# Mutating a nanobody against 4a-hydroxytetrahydrobiopterin dehydratase

A glutamate on a helix marks this site on 4a-hydroxytetrahydrobiopterin dehydratase from a Flavobacteriaceae bacterium: arginines from separate loops of the starting nanobody converge on its negative charge. All structures and outcomes described here are computed, and however reasonable they seem, none has been measured.

Target sequence: MTLYTSNTYAIALEEAAEHWHWLNGALNAEFLFLDFKEAFAFMQQVANLAENHQHHPDWQNIYNKVQIRLHTHDQKAVTDLDIELAKSISALYEKLISAKI

Starting nanobody: EVQLVESGGGLVQAGGSLRLSCAASGSISTYLASRWYRQAPGKQRELVASISDTGIIYYVDSVKGRFTISRDNAENTLYLQMNSLKPEDTAVYYCWDRRYGRGPFIYWGQGTQVTVSS

In silico complex, binder last:
């Protein structure tokens, strides 16, 4: 299990890095949608990803905004689990915004 | 609404340098990210580099150390400095913007040709 830092997380995320930033020892992202229905649909799909990864976000939704915070609680760190889930979430988001075009 | 116009492409010998520019005009939408893509003849368009609104940068392995992406936010202009060019870098280069307004918007430039001769 690799532990990540504010200097190493972005390289590990590769192209997904544009969505995530380091804040208080965690990966953080904010995803904006047209309305609540689109935001909630995204969250339902993220929930499926989280179950498949067996790793779950600390997150919230405010109308059209979904805020996601990832870290590995029992390691008190960002680990490979956070990186892999972040990549999956970003790929999902990219697919959703591409379909609208 | 937003128009992206690339410039700076051309013919250059291997080992040379070019600087591509992409000027954004028209819009009022919130900037989220910019990317450079390229497409060689007969190949699929591929990501080259990206830069986020917070300055996080990514490069594909084939250009790391040779290419530098940057953005002048005040001028709404994206750049790609291409050094140590190789014939395999020959492609049409496209700029790409993601912006937020009435939903997420993606904008493409028209492309600029880069040809690297041996």
């Amino acid at each position: 299990m690799t532990l990540y830092t504010s200097n190493t997380y972005a390289i590990a995320l590769e192209e997904a890095a544009e969505h995530w930033h380091w804040l208080n020892g965690a990966l953080n992202a904010e995803f904006l949608f047209l309305d609540f229905k689109e935001a909630f649909a995204f969250m339902q799909q993220v929930a499926n990803l989280a179950e498949n990864h067996q790793h779950h976000p600390d997150w919230q939704n405010i109308y059209n905004k979904v805020q996601i915070r990832l870290h590995t609680h029992d390691q008190k760190a960002v680990t490979d689990l956070d990186i892999e889930l972040a990549k999956s979430i970003s790929a999902l988001y990219e697919k959703l915004i591409s379909a609208k075009i | 609404e937003v128009q992206l116009v690339e410039s700076g492409g051309g013919l250059v010998q291997a080992g040379g340098s070019l600087r591509l520019s992409c000027a954004a005009s028209g819009s009022i939408s919130t900037y989220l990210a910019s990317r450079w893509y390229r497409q060689a003849p007969g190949k699929q368009r591929e990501l080259v580099a990206s830069i986020s609104d917070t300055g996080i940068i990514y490069y594909v392995d084939s250009v790391k150390g040779r290419f530098t992406i940057s953005r002048d936010n005040a001028e709404n202009t994206l750049y790609l400095q291409m050094n140590s060019l190789k014939p395999e870098d020959t492609a049409v280069y496209y700029c790409w913007d993601r912006r937020y307004g009435r939903g997420p918007f993606i904008y493409w430039g028209q492309g600029t040709q880069v040809t690297v001769s041996s």

Residues are numbered sequentially along each chain, without an antibody numbering scheme. The glutamate is target E18. It forms salt bridges with binder R35 in CDR1 and R98 in CDR3, and R35 also pairs with target E94. In CDR2, binder S52 rests against target E18, I56 against target A17, and Y58 against target E14 and E15. In CDR3, binder Y100 meets target L32, and I106 meets target I97. This design is the first reference, meaning the best design so far, from which each step is made and against which it is judged.

## Step 1: Y58L

Y58L, in CDR2, ranks far lower than the reference. The tyrosine lies against target E14 and E15, whereas the leucine variant cannot be placed reliably on the target. A flat ring may cover the carbon stems of these glutamates better than a branched aliphatic group does.

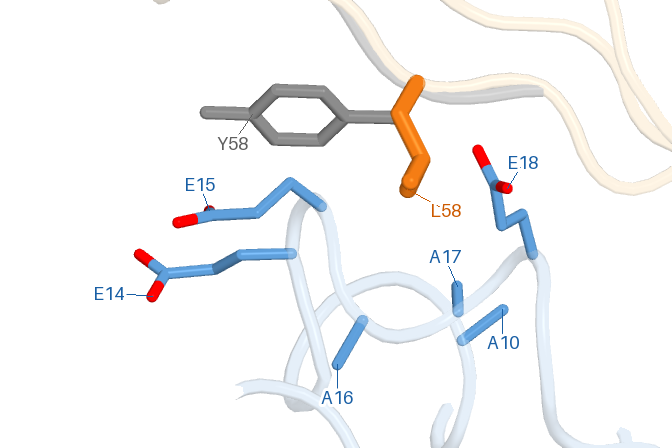
Y58L laid onto the reference pose, with the old side chain in gray, the new one in orange and target residues, including E14 and E15, in blue. Only one of the repeated predictions is pictured each time, with dashes for its possible hydrogen bonds; the text goes by what most predictions agree on, which may be fewer bonds.

## Step 2: Y58F+Y100F+P104Y

The calculation favors Y58F+Y100F+P104Y, which becomes the reference. Binder F58 keeps the contacts with target E14 and E15. In CDR3, F100 extends from target L32 to F33 and L34, a hydrophobic stretch suited to a phenyl ring. Where the proline has no lasting contact, Y104 lies against target F33, L34, I97 and K100, and forms hydrogen bonds to target E38 and the backbone of L34.

Elsewhere, binder A33 gains contact with target E18, I56 reaches target H21, and R98 adds a salt bridge to target E94, while I106 leaves target I97. Y104 makes the most visible addition, but this step cannot divide the credit among the mutations.

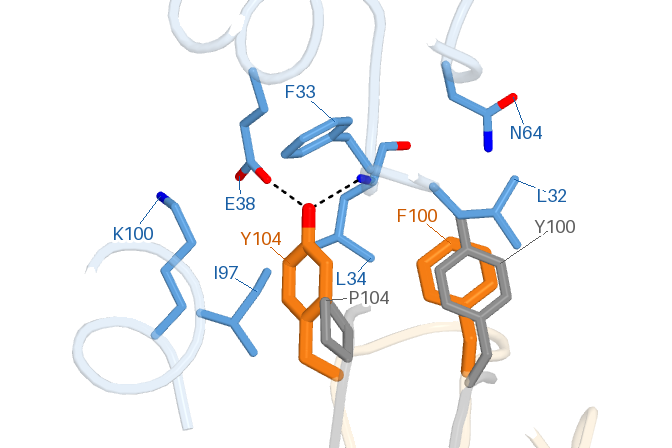
P104Y and Y100F beside target L32, F33, L34, E38, I97 and K100.

## Step 3: F100L

With F100L, the design ranks far lower. Leucine retains target F33 and L34 but releases target L32, which the binder's own L32 now touches. Farther away, binder S50 takes over from A33 and S52 at target E18, adding a hydrogen bond, and I56 loses target A17. These shifts suggest that the CDR3 ring helps seat the other loops as well.

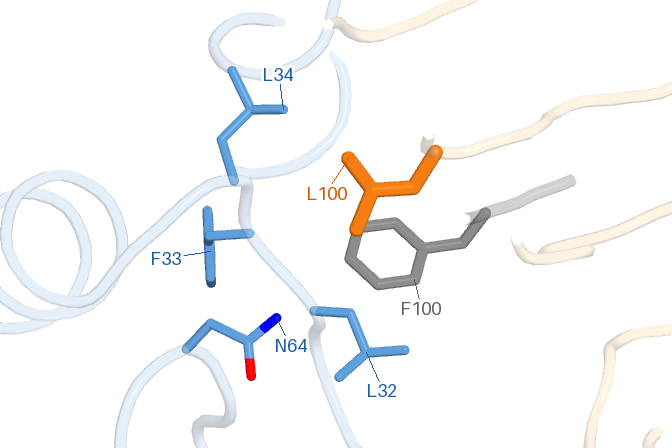
F100L with target L32, F33, L34 and N64.

## Step 4: I56V

I56V, in CDR2, is strongly favored and is carried forward. Valine touches target A17 and H21 just as isoleucine does, and binder T54 now also reaches H21. Removing one carbon while keeping the β-branch may let the loop settle more comfortably, although so modest a change in contacts does not fully explain the size of the gain.

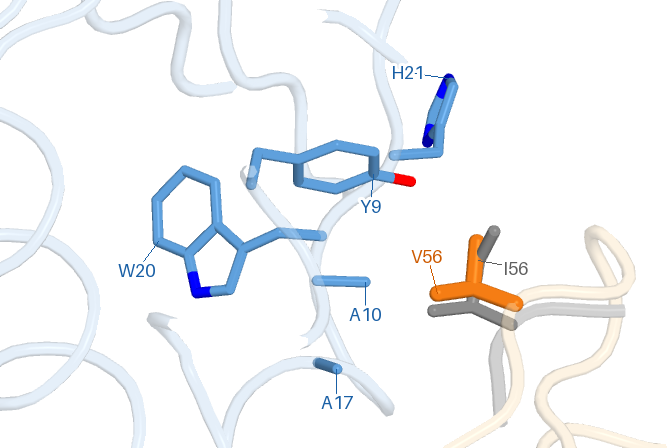
I56V among target Y9, A10, A17, W20 and H21.

## Step 5: T54H

T54H ranks higher and joins the reference. At this CDR2 position, threonine and histidine both contact target H21, and no new partner appears. The imidazole may offer the target's ring a broader surface than threonine can.

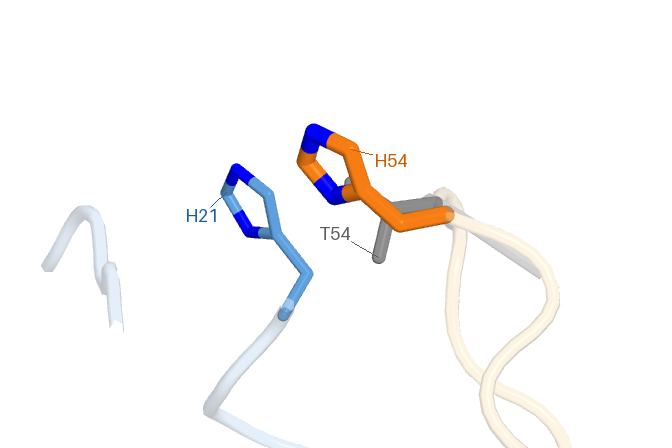
T54H next to target H21.

## Step 6: V56L

The calculation strongly disfavors V56L. Leucine keeps target A17 but exchanges target H21 for Y9 and A10. Being longer and branched farther from the backbone, it probably fits less well where valine and isoleucine both span A17 and H21. The reference keeps valine.

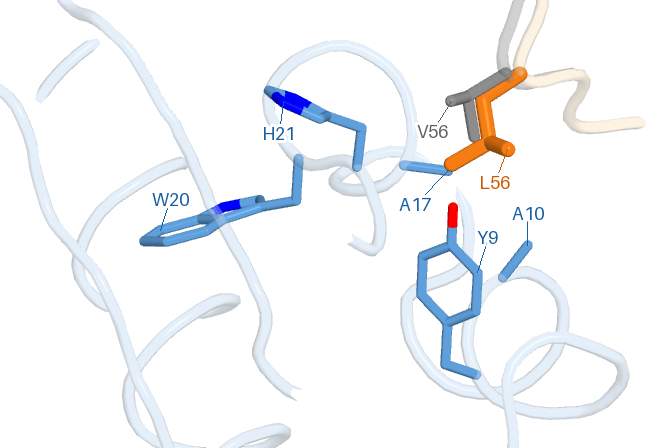
V56L with target Y9, A10, A17 and H21.

## Step 7: G103F

G103F, in CDR3, ranks lower than the reference. Like glycine, phenylalanine only grazes target L34, so its bulk adds little. Binder I106 regains target I97, but F100 loses target L34, which suggests that the added side chain disturbs the arrangement of the loop.

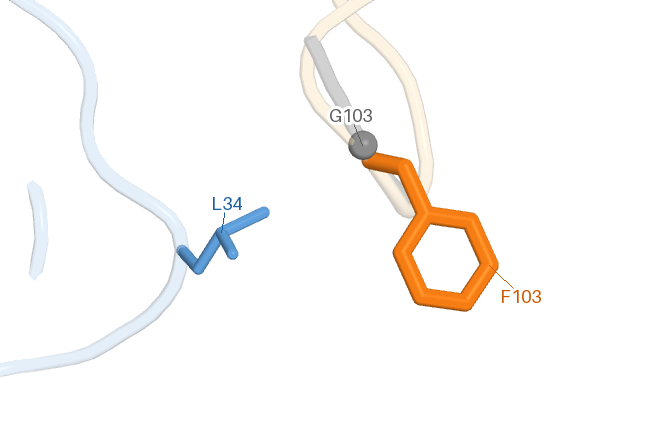
G103F near target L34.

## Step 8: W96N

W96N, at the base of CDR3, is strongly disfavored. The tryptophan makes only marginal contact with target E18, yet the asparagine variant yields no dependable model of the complex. Direct contacts do not explain this; the indole may instead support the binder's own loops.

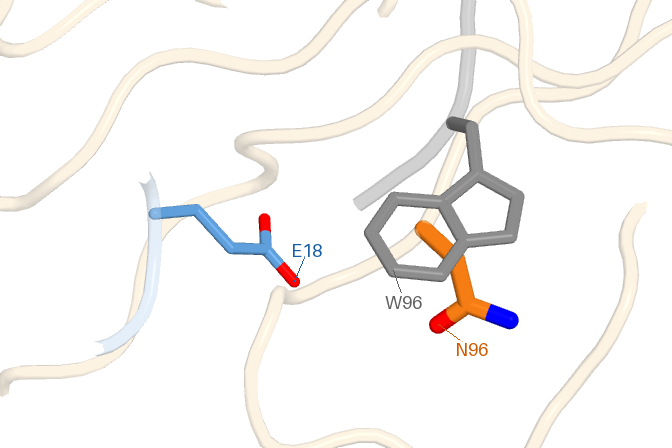
W96N near target E18.

## Step 9: H54Y+V56A+W96R

Together, H54Y+V56A+W96R rank far lower. In the reference, binder H54 touches target H21, V56 touches target A17 and H21, and W96 skims target E18. The variant's position on the target is uncertain. Given step 8, removing the tryptophan could be sufficient, so tyrosine at 54 and alanine at 56 cannot be judged separately.

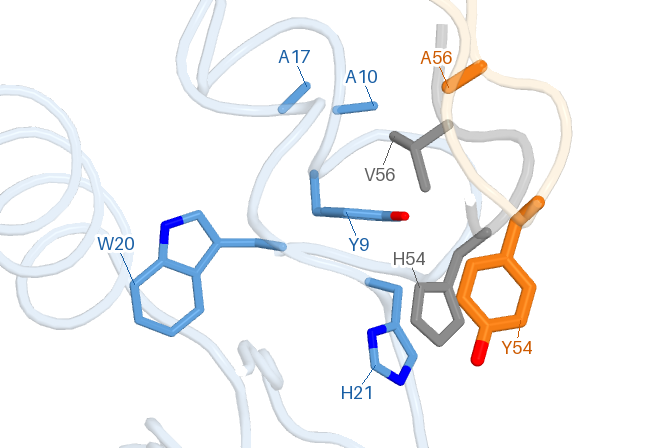
V56A and H54Y with target Y9, A10, A17, W20 and H21.

## Step 10: G103P

G103P is heavily disfavored by the calculation. Proline makes fuller contact with target L34 than glycine does, but binder F100 loses that residue, as it does in step 7. Both results suggest that the loop needs the small size or backbone freedom of glycine, and proline's rigidity may account for the larger penalty.

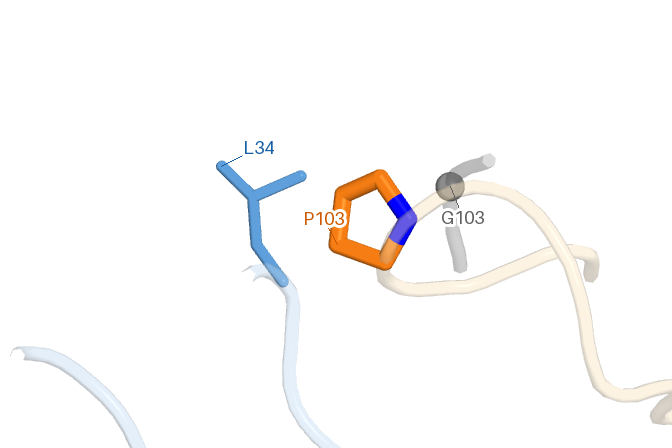
G103P beside target L34.

## Step 11: Y104R

Y104R places the design far lower in rank. The tyrosine's hydrogen bonds and its packing against target F33, L34, I97 and K100 give way to a glancing contact with L34. Binder R98 also loses its salt bridge to target E94, and F100 loses target F33 and L34. Despite the nearby acid of target E38, a flexible, positively charged chain seems a poor match for this largely hydrophobic patch.

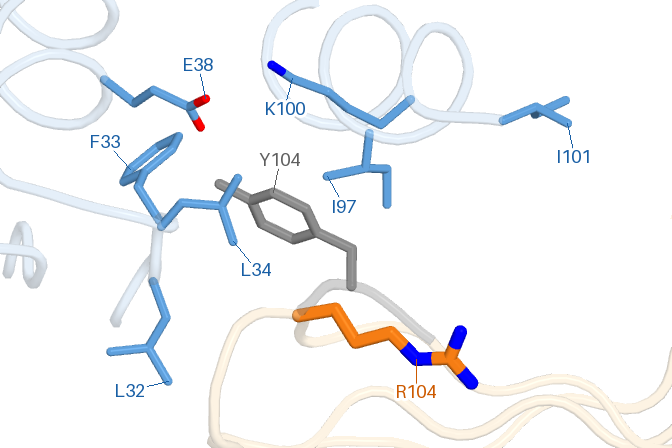
Y104R among target F33, L34, E38, I97 and K100.

## Step 12: A33Y+F58S+F100L

The combination A33Y+F58S+F100L, which spans all three CDRs, is strongly disfavored. Binder Y33 stays against target E18 and adds a hydrogen bond to target E94, S58 gives up target E14 and E15, and L100 here retains target L32, F33 and L34. New packing appears between binder S50, R98 and Y104 and target E18, I97 and E38, respectively. However, the salt bridges from binder R35 to target E94 and from R98 to target E18 disappear.

The new tyrosine may crowd the arginines, but F100L and the loss of the ring at 58 are each costly in earlier steps, so no single cause can be assigned.

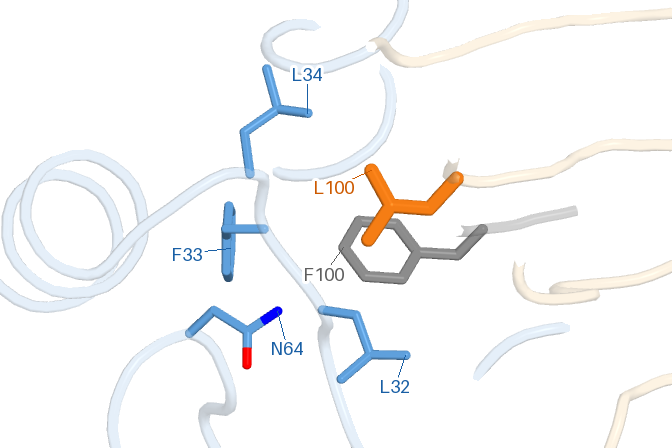
F100L, from the combined variant, with target L32, F33, L34 and N64.

## Step 13: F100Y

F100Y, a return to the starting residue, ranks lower. Tyrosine keeps target L32 and forms a hydrogen bond to target N64, but leaves target F33 and L34, and binder Y104 loses its hydrogen bond to the L34 backbone. The hydroxyl appears to draw the ring away from the hydrophobic stretch. This isolates one mutation from step 2 and supports a contribution from Y100F, at least in the present background.

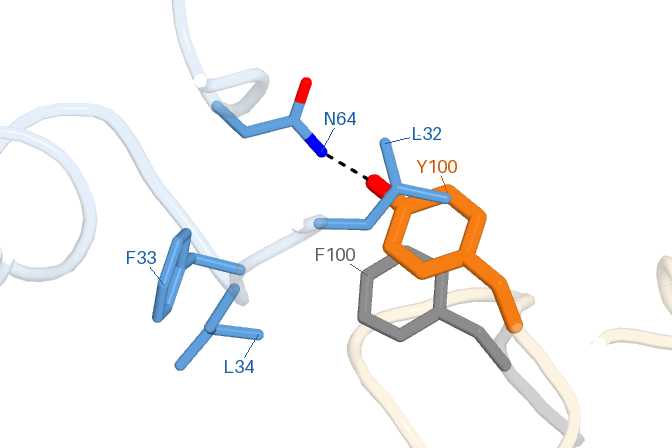
F100Y with target L32, F33, L34 and N64.

## Step 14: W96K

The calculation ranks W96K far lower. The tryptophan's faint contact with target E18 is again replaced by an unreliable complex. A positive charge might seem attractive near a glutamate, but the results with lysine, asparagine and the arginine-containing variant are all consistent with a structural need for the large aromatic group.

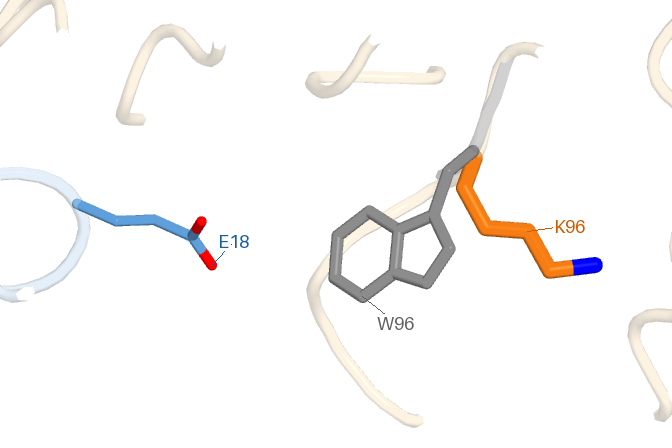
W96K laid onto the reference pose near target E18.

## Step 15: Y104F

Y104F is disfavored relative to the reference. The ring still lies against target F33, L34 and I97, and trades target K100 for L32 and Y93. The hydrogen bonds to target E38 and the L34 backbone are lost, as is the contact of binder F100 with L34. The penalty is milder than with arginine, suggesting that the ring is useful in itself and that the hydroxyl fixes its position.

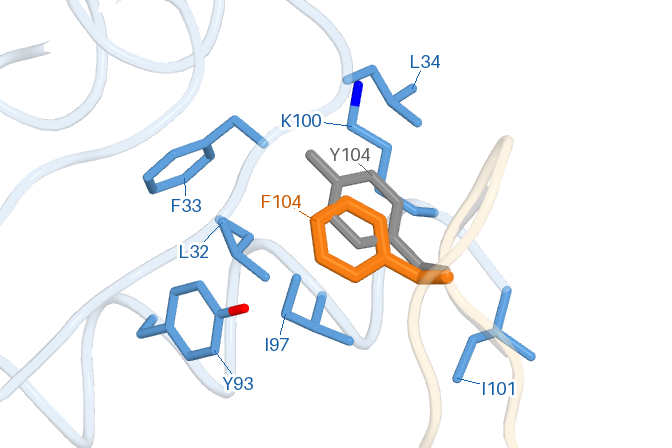
Y104F among target L32, F33, L34, Y93, I97 and K100.

## Step 16: R35N

R35N, in CDR1, ranks far lower. Arginine forms salt bridges with target E18 and E94, and without it no trustworthy binding geometry emerges. Asparagine is neutral and much shorter, so it presumably can neither span these carboxylates nor offset their charge.

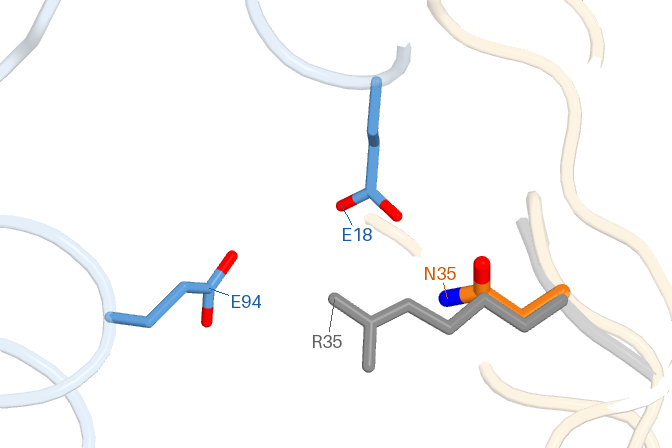
R35N laid onto the reference pose with target E18 and E94.

## Step 17: F58N+F100M+G103L

The calculation strongly disfavors F58N+F100M+G103L. The mutations remove the ring on target E14 and E15, the ring on target L32, F33 and L34, and the glycine beside target L34. The variant cannot be positioned with confidence, so its contacts are unknown. Earlier steps show all three positions to be sensitive, and any of them may contribute.

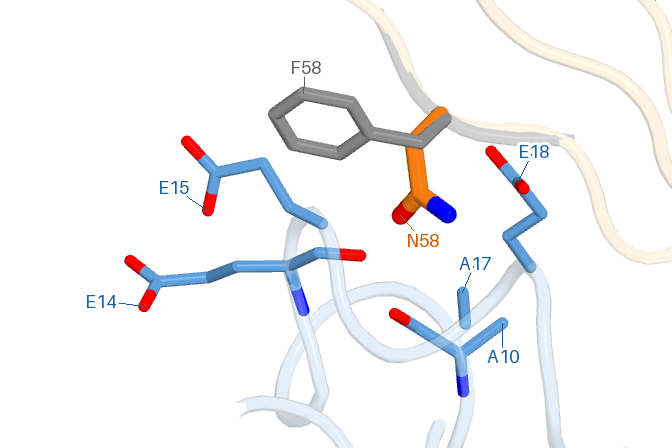
F58N laid onto the reference pose with target A10, E14, E15, A17 and E18.

## Step 18: V56F

With V56F, the design ranks far lower than the reference. Phenylalanine keeps target A17 but loses target H21 and reaches A10, much as leucine does. The repeated pattern suggests that shape matters more at this CDR2 position than additional hydrophobic surface.

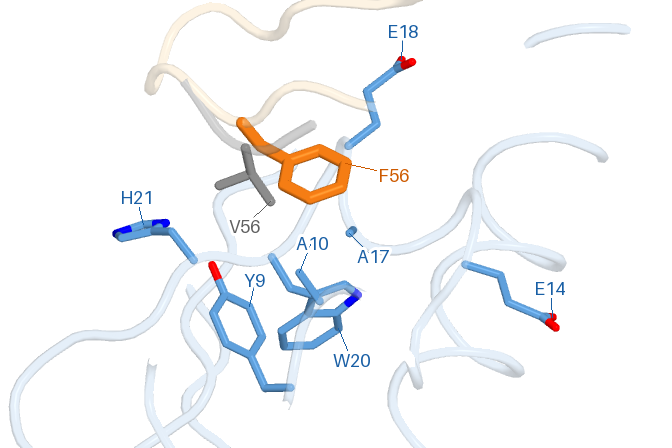
V56F among target Y9, A10, A17, W20 and H21.

## Y58F+Y100F+P104Y+I56V+T54H

The best design overall carries the mutations of steps 2, 4 and 5. It ranks far higher than the starting nanobody, and its interface is predicted with confidence.

Final nanobody: EVQLVESGGGLVQAGGSLRLSCAASGSISTYLASRWYRQAPGKQRELVASISDHGVIFYVDSVKGRFTISRDNAENTLYLQMNSLKPEDTAVYYCWDRRFGRGYFIYWGQGTQVTVSS

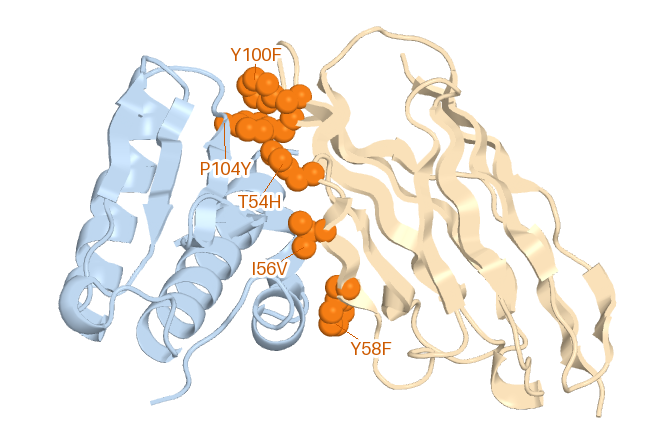
The whole final complex, with the target in pale blue, the binder in pale orange and the side chains that differ from the start as orange spheres.

Against this target, the predictions favor a charged center with closely fitted side chains around it. Binder R35 and R98 supply long, positive side chains for target E18 and E94, although only R35 is tested by mutation. Small residues, binder A33 and S52, sit alongside E18. In CDR2, the preferred residues are an aromatic at 58 over target E14 and E15, a compact, β-branched valine at 56 against target A17 and H21, and histidine at 54 beside H21. In CDR3, they are phenylalanine at 100 on target L32, F33 and L34, and tyrosine at 104, which combines hydrophobic packing with hydrogen bonds to target E38 and the L34 backbone.

The predictions disfavor removing the rings at binder positions 58, 100 and 104, enlarging residue 56, or giving up the arginine at 35. A ring hydroxyl is favored at 104 and disfavored at 100, even though it finds a hydrogen bond in both places. Binder W96 and G103 are best retained: they scarcely meet the target, yet every variant that replaces either ranks lower.